Interviewer: The target is a Sel1 domain protein repeat-containing protein from Candidatus Amoebophilus asiaticus, possibly just one domain of it.

Target sequence: MYQYGESVDKDYVKVVGWYQKAAAQGLARAQHNLGILYANGRGINKDEEQAVAWHQKAAEQGNMYAQNNLGDMYHKGWGVEKNDIKALKWYERAASQGDAEVQYNLERMYYNGWG

Starting nanobody, numbered sequentially along the chain: EVQLVESGGGLVQAGESLRLSCAASGSTDDILLMGWYRQPPGKQREGVAAIFSSGRIIYAESVKGRFAISKANAKNTVYLQMNSLRPEDTAVYYCKVVTEDKPYWGQGTQVTVSS

Backbone model:
């Protein structure tokens, strides 16, 4: 069904348009979501450098999920040069917001020699 | 540059306690994390415990409830209280200090726990 595929494509492009407008207005959740869309290439061409840029903006505003994702990107070198010190700082900030799962993951990564 | 001085290792019997210390000196204003790694005989080095400059503490699962990390901020000294020691805790223990620029490692302190 080409109409299905066309409608799905238009929906993702429409979603990107909405997040771009809201992210430009400074909404941290929209900046985080736009970062995800760039990382996955949904409705927009995949661009890991843009994903980092938008996650950074959201993370600086305290968005915990963007802080965790930015940690992952620095740890793996996705869209930025690999930097485990910056990854550590962003993960710790995400953990400080009380998410026990992030705390547990940070502990497991430390045990396995990360850091 | 940061210099690390470790102390407190030794030979003990299973069930006994030891306290390790690590004093950091030099360029210590940008310390992010102080902690401990260990290398058991014939195995890879593994994380044990760390304390962030924020006060957040992390532990490896295997030492939770038995080991306690603490910091004397005025002396830039981190302590690892190791209670209820087991033969599998036998290892060379390394102090690790992470700054904004890079990690620093101590020379290592042998801990041997006999049954």
């Amino acid at each position: 069904m080409y109409q299905y595929g066309e409608s799905v494509d238009k929906d993702y492009v429409k979603v990107v348009g909405w997040y771009q407008k809201a992210a430009a207005q400074g909404l941290a959740r929209a900046q985080h979501n736009l970062g995800i869309l760039y990382a996955n290439g949904r409705g927009i061409n995949k661009d890991e450098e843009q994903a980092v840029a938008w996650h950074q903006k959201a993370a600086e505003q305290g968005n915990m999920y963007a802080q965790n994702n930015l940690g992952d990107m620095y740890h793996k070198g996705w869209g930025v040069e690999k930097n485990d010190i910056k990854a550590l700082k962003w993960y710790e900030r995400a953990a400080s917001q009380g998410d026990a799962e992030v705390q547990y993951n940070l502990e497991r990564m430390y045990y396995n020699g990360w850091g | 540059e940061v210099q690390l001085v470790e102390s407190g290792g030794g030979l003990v019997q299973a069930g006994e306690s030891l306290r390790l210390s690590c004093a950091a000196s030099g360029s210590t204003d940008d310390i992010l994390l102080m902690g401990w790694y260990r290398q058991p005989p014939g195995k890879q080095r593994e994380g044990v415990a760390a304390i962030f400059s924020s006060g957040r503490i992390i532990y490896a699962e295997s030492v939770k409830g038995r080991f306690a990390i603490s910091k004397a901020n005025a002396k830039n000294t981190v302590y690892l209280q190791m209670n209820s020691l087991r033969p599998e805790d036998t290892a060379v223990y390394y102090c690790k200090v992470v700054t904004e620029d890079k990690p620093y490692w101590g020379q290592g302190t042998q801990v041997t726990v006999s049954s």

Designer: Every structure and every effect on binding here comes from computation, not experiment.

Interviewer: The first candidate mutates the binder from L to M at position 33 in CDR1 and E to D at position 100 in CDR3. L33 rests against target L88 and Y110, and E100 forms a salt bridge with target K89. How does it fare?

Designer: It is predicted to fare worse, so the start remains the current lead. The model cannot place it reliably. Methionine is more flexible and aspartate has less reach, but either could be responsible.

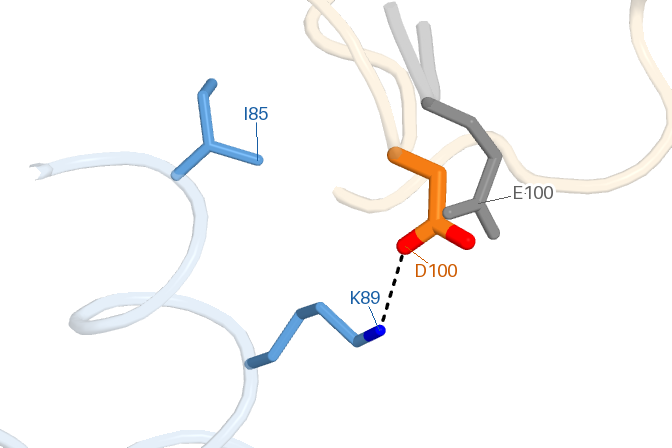
E to D at position 100 near target I85 and K89, with the old side chain gray, the new one orange and target residues blue. These views use one predicted model apiece and draw its polar contacts as dashes; the description keeps to bonds found in a majority of the models.

Interviewer: Take F to Y at position 52 in CDR2, where the ring lies against target L88, E92 and L106. Is binding predicted to be stronger?

Designer: No, it appears weaker, and the docking is uncertain. An added hydroxyl may sit poorly beside those leucines.

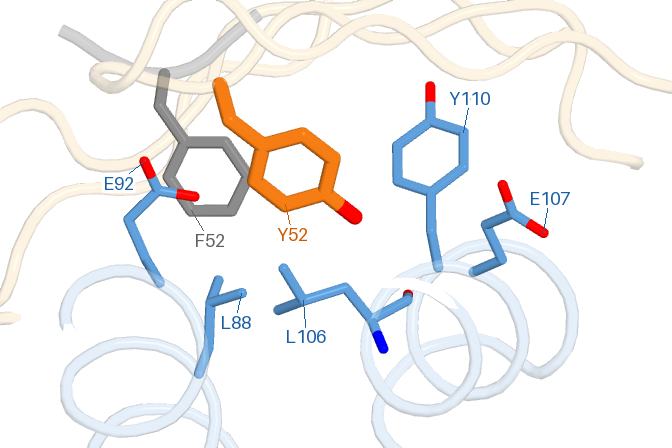
F to Y at position 52, with target L88, E92, L106, E107 and Y110.

Interviewer: The binder's S54, also in CDR2, hydrogen-bonds to target E92. Could S to D at position 54 tighten the hold?

Designer: No, a looser hold is predicted. No dependable binding mode emerges, but aspartate would plausibly repel that glutamate.

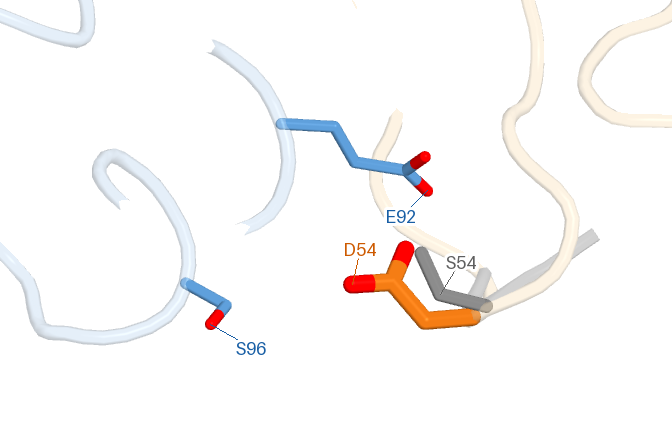
S to D at position 54, with target E92 and S96.

Interviewer: Characterise R to L at position 56. This CDR2 arginine lies along target E92, A95 and S96, forms a salt bridge with E92, and hydrogen-bonds to Q103 and the A95 backbone.

Designer: Highly favourable: predicted binding improves greatly, making this the current lead. Leucine keeps only the packing against E92, so the contacts don't explain the gain. Perhaps a compact nonpolar group costs less to immobilise and strip of water than arginine.

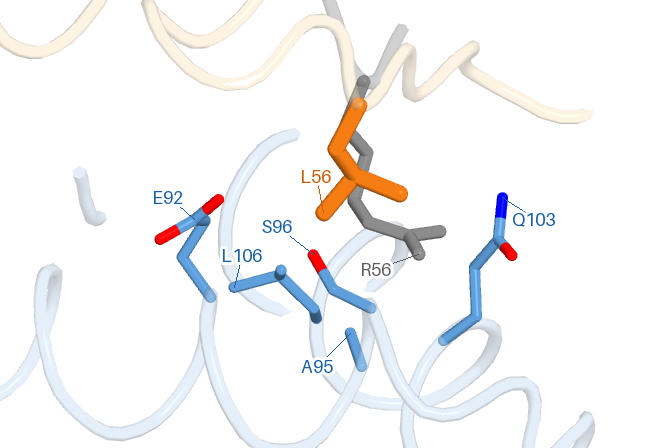
R to L at position 56, with target E92, A95, S96, Q103 and L106.

Interviewer: Help me understand I to P at position 58 together with E to Y at position 100. The binder's I58, in CDR2, touches target L106, E107 and Y110, while E100 pairs with target K89.

Designer: Predicted recognition suffers badly, with no trustworthy placement. Proline could distort the strand and tyrosine gives up the negative charge, but their effects can't be separated.

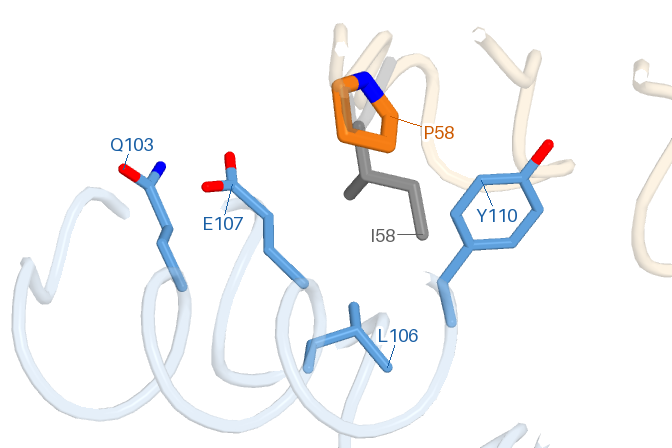
I to P at position 58, with target Q103, L106, E107 and Y110.

Interviewer: How does F to H at position 52 with I to N at position 58 compare with the current lead? Both original residues touch target L106, with F52 also reaching target L88 and I58 target Y110.

Designer: It fares far worse in the prediction, and its position on the target is unclear. Both mutations bring polar groups to a largely hydrophobic patch, which probably undermines the packing.

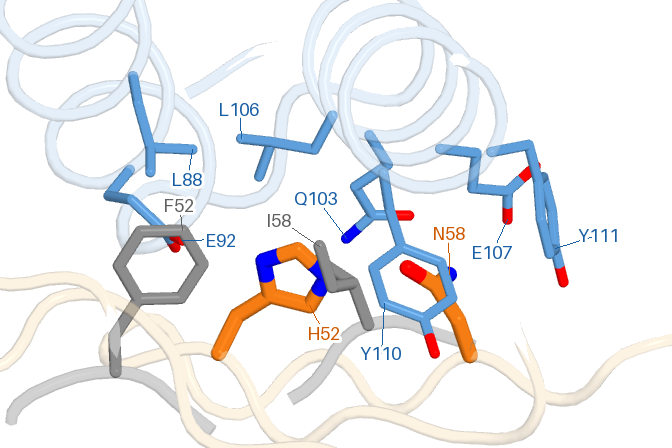
F to H at position 52 and I to N at position 58, with target L88, E92, L106, E107 and Y110.

Interviewer: In the current lead, the backbone of CDR2's Y59 hydrogen-bonds to target E107. Does Y to Q at position 59 strengthen predicted binding?

Designer: Yes, it appears stronger, and this becomes the current lead. Glutamine makes the same backbone bond, so the contacts offer no explanation.

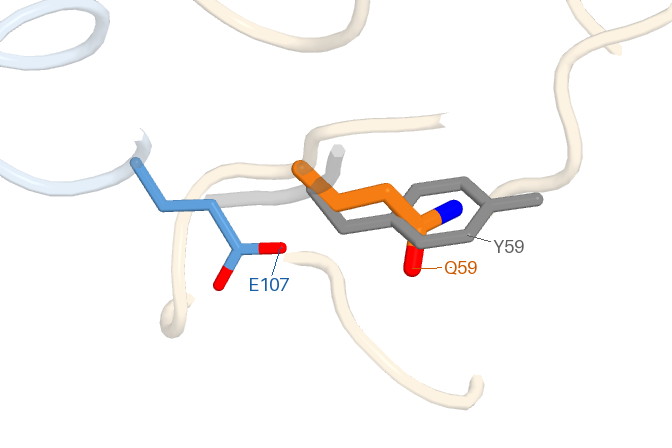
Y to Q at position 59, with target E107.

Interviewer: The binder's L56 leans on target E92. Could L to K at position 56 give a tighter hold?

Designer: No, the modelled hold is much looser. Lysine touches target A95 and hydrogen-bonds to Q103, without pairing with E92. Elsewhere, binder Y37 loses its bond to target G115, binder Q59 its bond to target E107, and binder V98 its contact with target L88. As with arginine, a long charged side chain seems a poor match here.

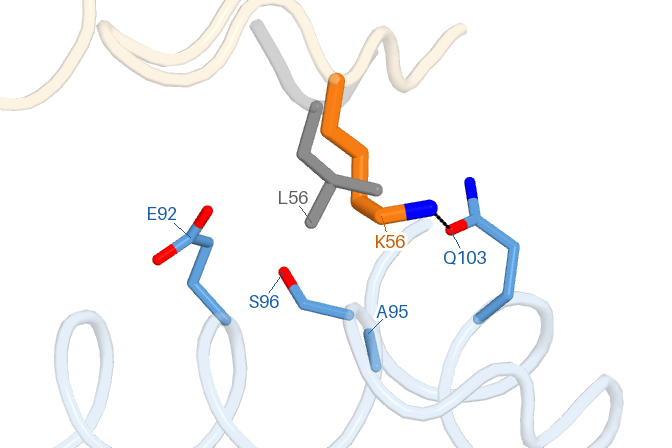
L to K at position 56, with target E92, A95, S96 and Q103.

Interviewer: Characterise A to W at position 50 in CDR2 plus V to F at position 98 in CDR3. They currently touch target Y110 and L88, respectively.

Designer: Very unfavourable: predicted binding drops sharply, and no convincing complex forms. Large rings replacing small side chains may crowd the interface, though neither can be blamed individually.

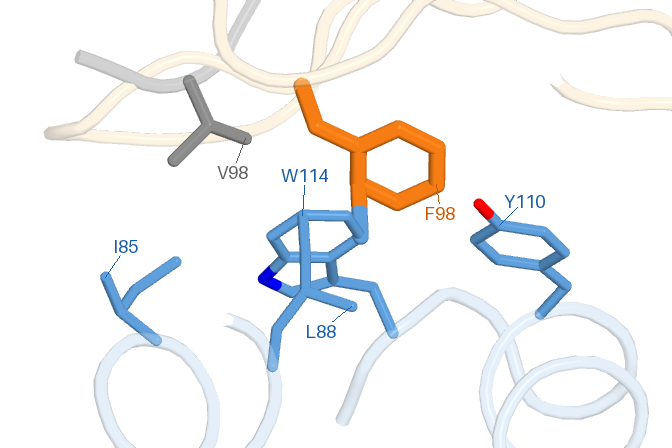
V to F at position 98, with target I85, L88, Y110 and W114.

Interviewer: CDR3's T99 only grazes target I85. What does T to I at position 99 do to recognition?

Designer: It is predicted to suffer. Isoleucine finds no lasting contact. Binder D101 now meets target I85 and K89, but binder E100 loses its salt bridge, and binder L33 and V98 leave target L88. The loop probably shifts at the expense of that packing.

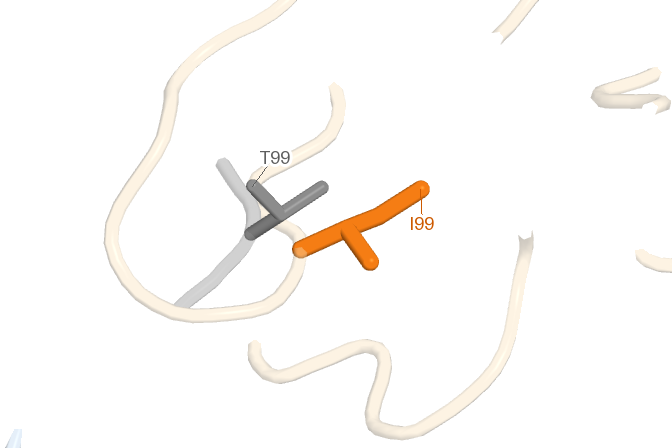
T to I at position 99, with no target residue close enough to draw.

Interviewer: How does F to M at position 52 fare, replacing the ring that spans target L88, E92 and L106?

Designer: Worse, by prediction. Methionine keeps L88 and E92 but misses L106. Binder S54 gains a backbone bond to E92, which apparently doesn't make up for the ring's breadth.

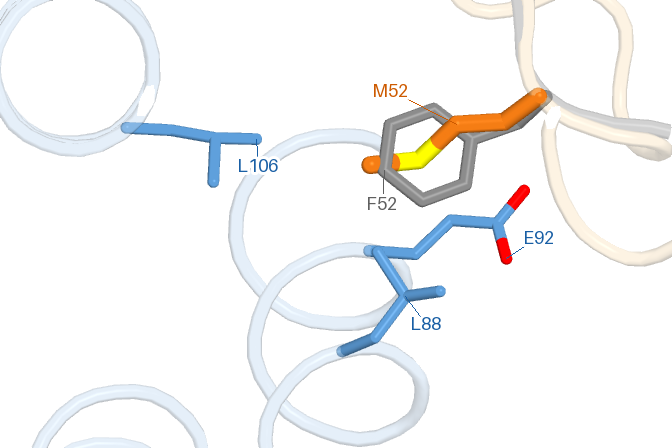
F to M at position 52, with target L88, E92 and L106.

Interviewer: Is S to G at position 54 with T to I at position 99 predicted to bind more strongly? The serine bonds to target E92, and the threonine brushes target I85.

Designer: No, it appears to bind more weakly. Neither new residue holds a steady contact, and binder L33, F52 and V98 all lose target L88. The isoleucine is unfavourable alone, so glycine's share is unclear.

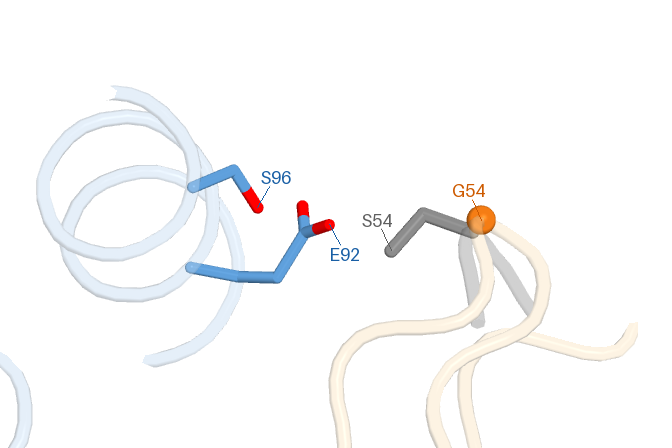
S to G at position 54, with target E92 and S96.

Interviewer: CDR2's I57 hydrogen-bonds through its backbone to target Q103. Could I to K at position 57 tighten the hold?

Designer: No, the predicted hold stays similar, and the current lead stands. The bond persists, and the side chain probably matters little because it doesn't engage the target.

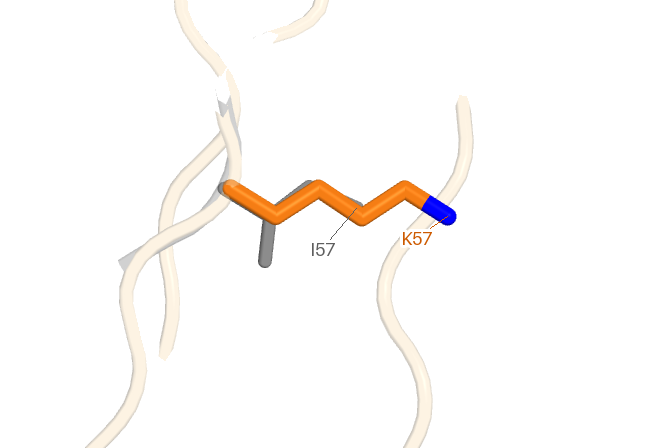
I to K at position 57, with no target residue close enough to draw.

Interviewer: Characterise F to L at position 52, again at the contact with target L88, E92 and L106.

Designer: Unfavourable: computed binding suffers. Leucine also misses L106. Binder S54 engages E92 more closely, while binder L56 loses it. Phenylalanine seems to combine the reach and nonpolar character this patch needs.

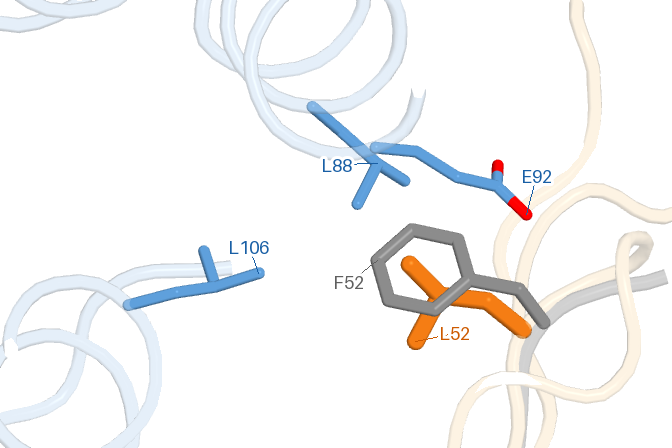
F to L at position 52, with target L88, E92 and L106.

Interviewer: CDR3's K96 touches target G115 and hydrogen-bonds to its backbone. How does K to I at position 96 affect recognition?

Designer: It looks essentially the same in the model, so lysine stays. Isoleucine and binder V98 settle against target W114. Framework Y37 trades bonds to the target's W114 and G115 backbone for one to Y110, and binder L33 loses target L88. Gains and losses may cancel.

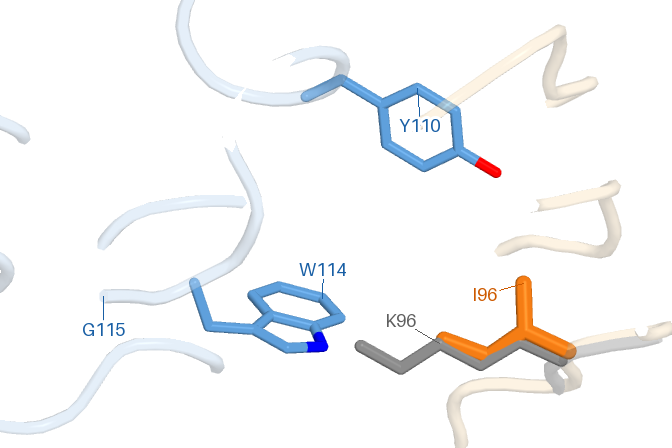
K to I at position 96, with target Y110, W114 and G115.

Interviewer: How does I to P at position 57 with V to T at position 98 fare? The binder's I57 has that backbone bond to target Q103, and V98 touches target L88.

Designer: It is predicted to fare better, and both mutations enter the current lead. Proline keeps the bond, while threonine hydrogen-bonds to the target's G115 backbone. Binder L32 gains target I85, and binder L33 gains target Y110 and G115. Framework Y37 loses bonds to target W114 and G115, and framework G47 one to target Y110. Proline may stiffen CDR2 and threonine may anchor the target's tail, but neither is tested alone.

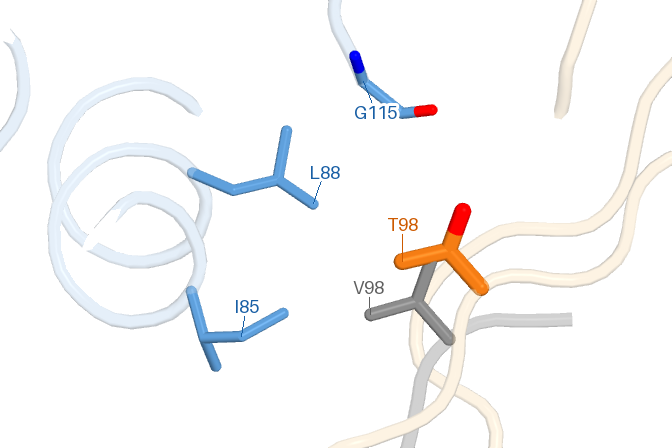
V to T at position 98, with target I85, L88 and G115.

Interviewer: The binder's I58 covers target L106, E107 and Y110. Is I to L at position 58 predicted to bind more strongly?

Designer: No, it appears comparable, so isoleucine stays. Leucine touches the same residues, suggesting that size and hydrophobicity matter more than branching.

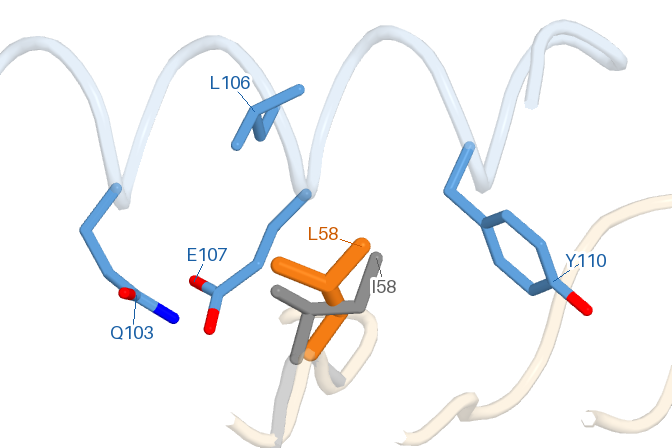
I to L at position 58, with target Q103, L106, E107 and Y110.

Interviewer: Could T to F at position 98 tighten the hold, in place of the threonine bonded to target G115?

Designer: No, a looser hold is expected. The ring reaches target L88, but the hydrogen bond goes, as does binder L33's contact with G115. A small side chain likely accommodates the target's tail better.

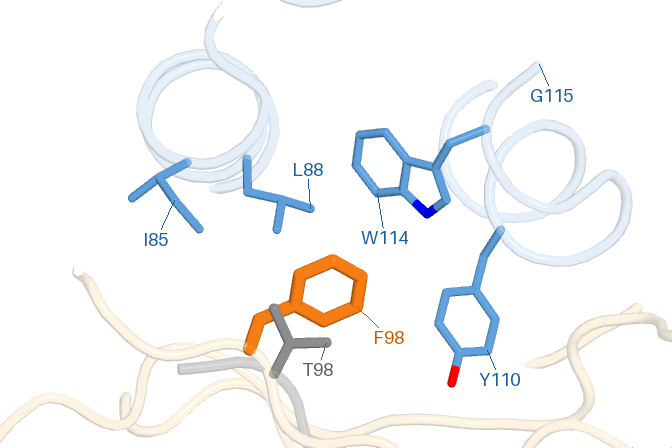
T to F at position 98, with target I85, L88, Y110, W114 and G115.

Interviewer: Characterise L to S at position 56 with E to M at position 100. The leucine now touches target E92 and A95, and the glutamate pairs with target K89.

Designer: Strongly unfavourable: predicted binding falls steeply. Serine hydrogen-bonds to E92 and methionine touches target I85. These apparently cannot replace the leucine packing and the salt bridge, though which loss matters more is unknown.

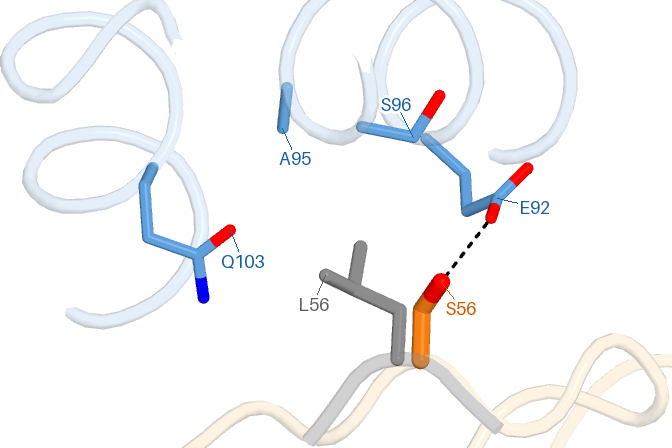
L to S at position 56, with target E92, A95, S96 and Q103.

Interviewer: Which candidate is best overall?

Designer: The one carrying R to L at position 56, I to P at position 57, Y to Q at position 59 and V to T at position 98. It is predicted to bind far better than the start, with moderate confidence in the modelled interface.

Its sequence is: EVQLVESGGGLVQAGESLRLSCAASGSTDDILLMGWYRQPPGKQREGVAAIFSSGLPIQAESVKGRFAISKANAKNTVYLQMNSLRPEDTAVYYCKVTTEDKPYWGQGTQVTVSS

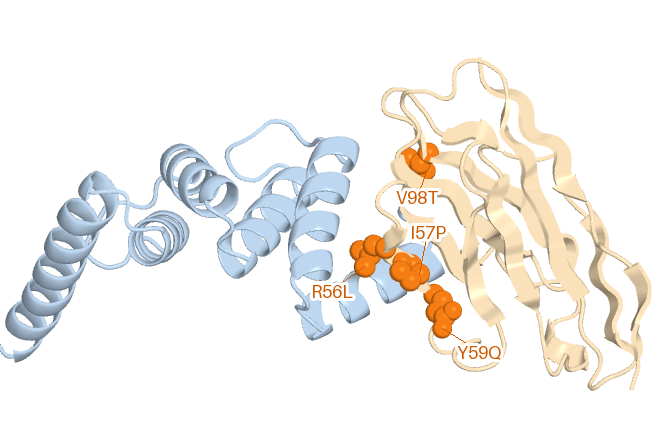
The final complex, with the target pale blue, the binder pale orange and side chains that differ from the start as orange spheres.

Interviewer: What does this target want from a binder?

Designer: The predictions favour nonpolar cover for the target's helical L88, L106 and Y110, supplied by binder L33, A50, F52 and isoleucine or leucine at 58. Beside target E92 and A95, they prefer leucine at binder position 56.

Polar contacts surround that core: binder S54 to target E92, binder E100 to target K89, and binder T98 and K96 to target G115, although K96 is replaceable. Binder P57 and Q59 bond through their backbones to target Q103 and E107. The framework contributes too, with W36, Y37, E46, G47 and A60 around target Y110 and Y111, and K64 pairing with target E107, though none of those positions is varied.

On the binder, the predictions discourage replacing F52, a negative charge at 54, long positive side chains at 56, a bulky ring at 98 and isoleucine at 99. Every candidate that changes E100 also does worse, but always alongside another mutation, so keeping it is a cautious choice.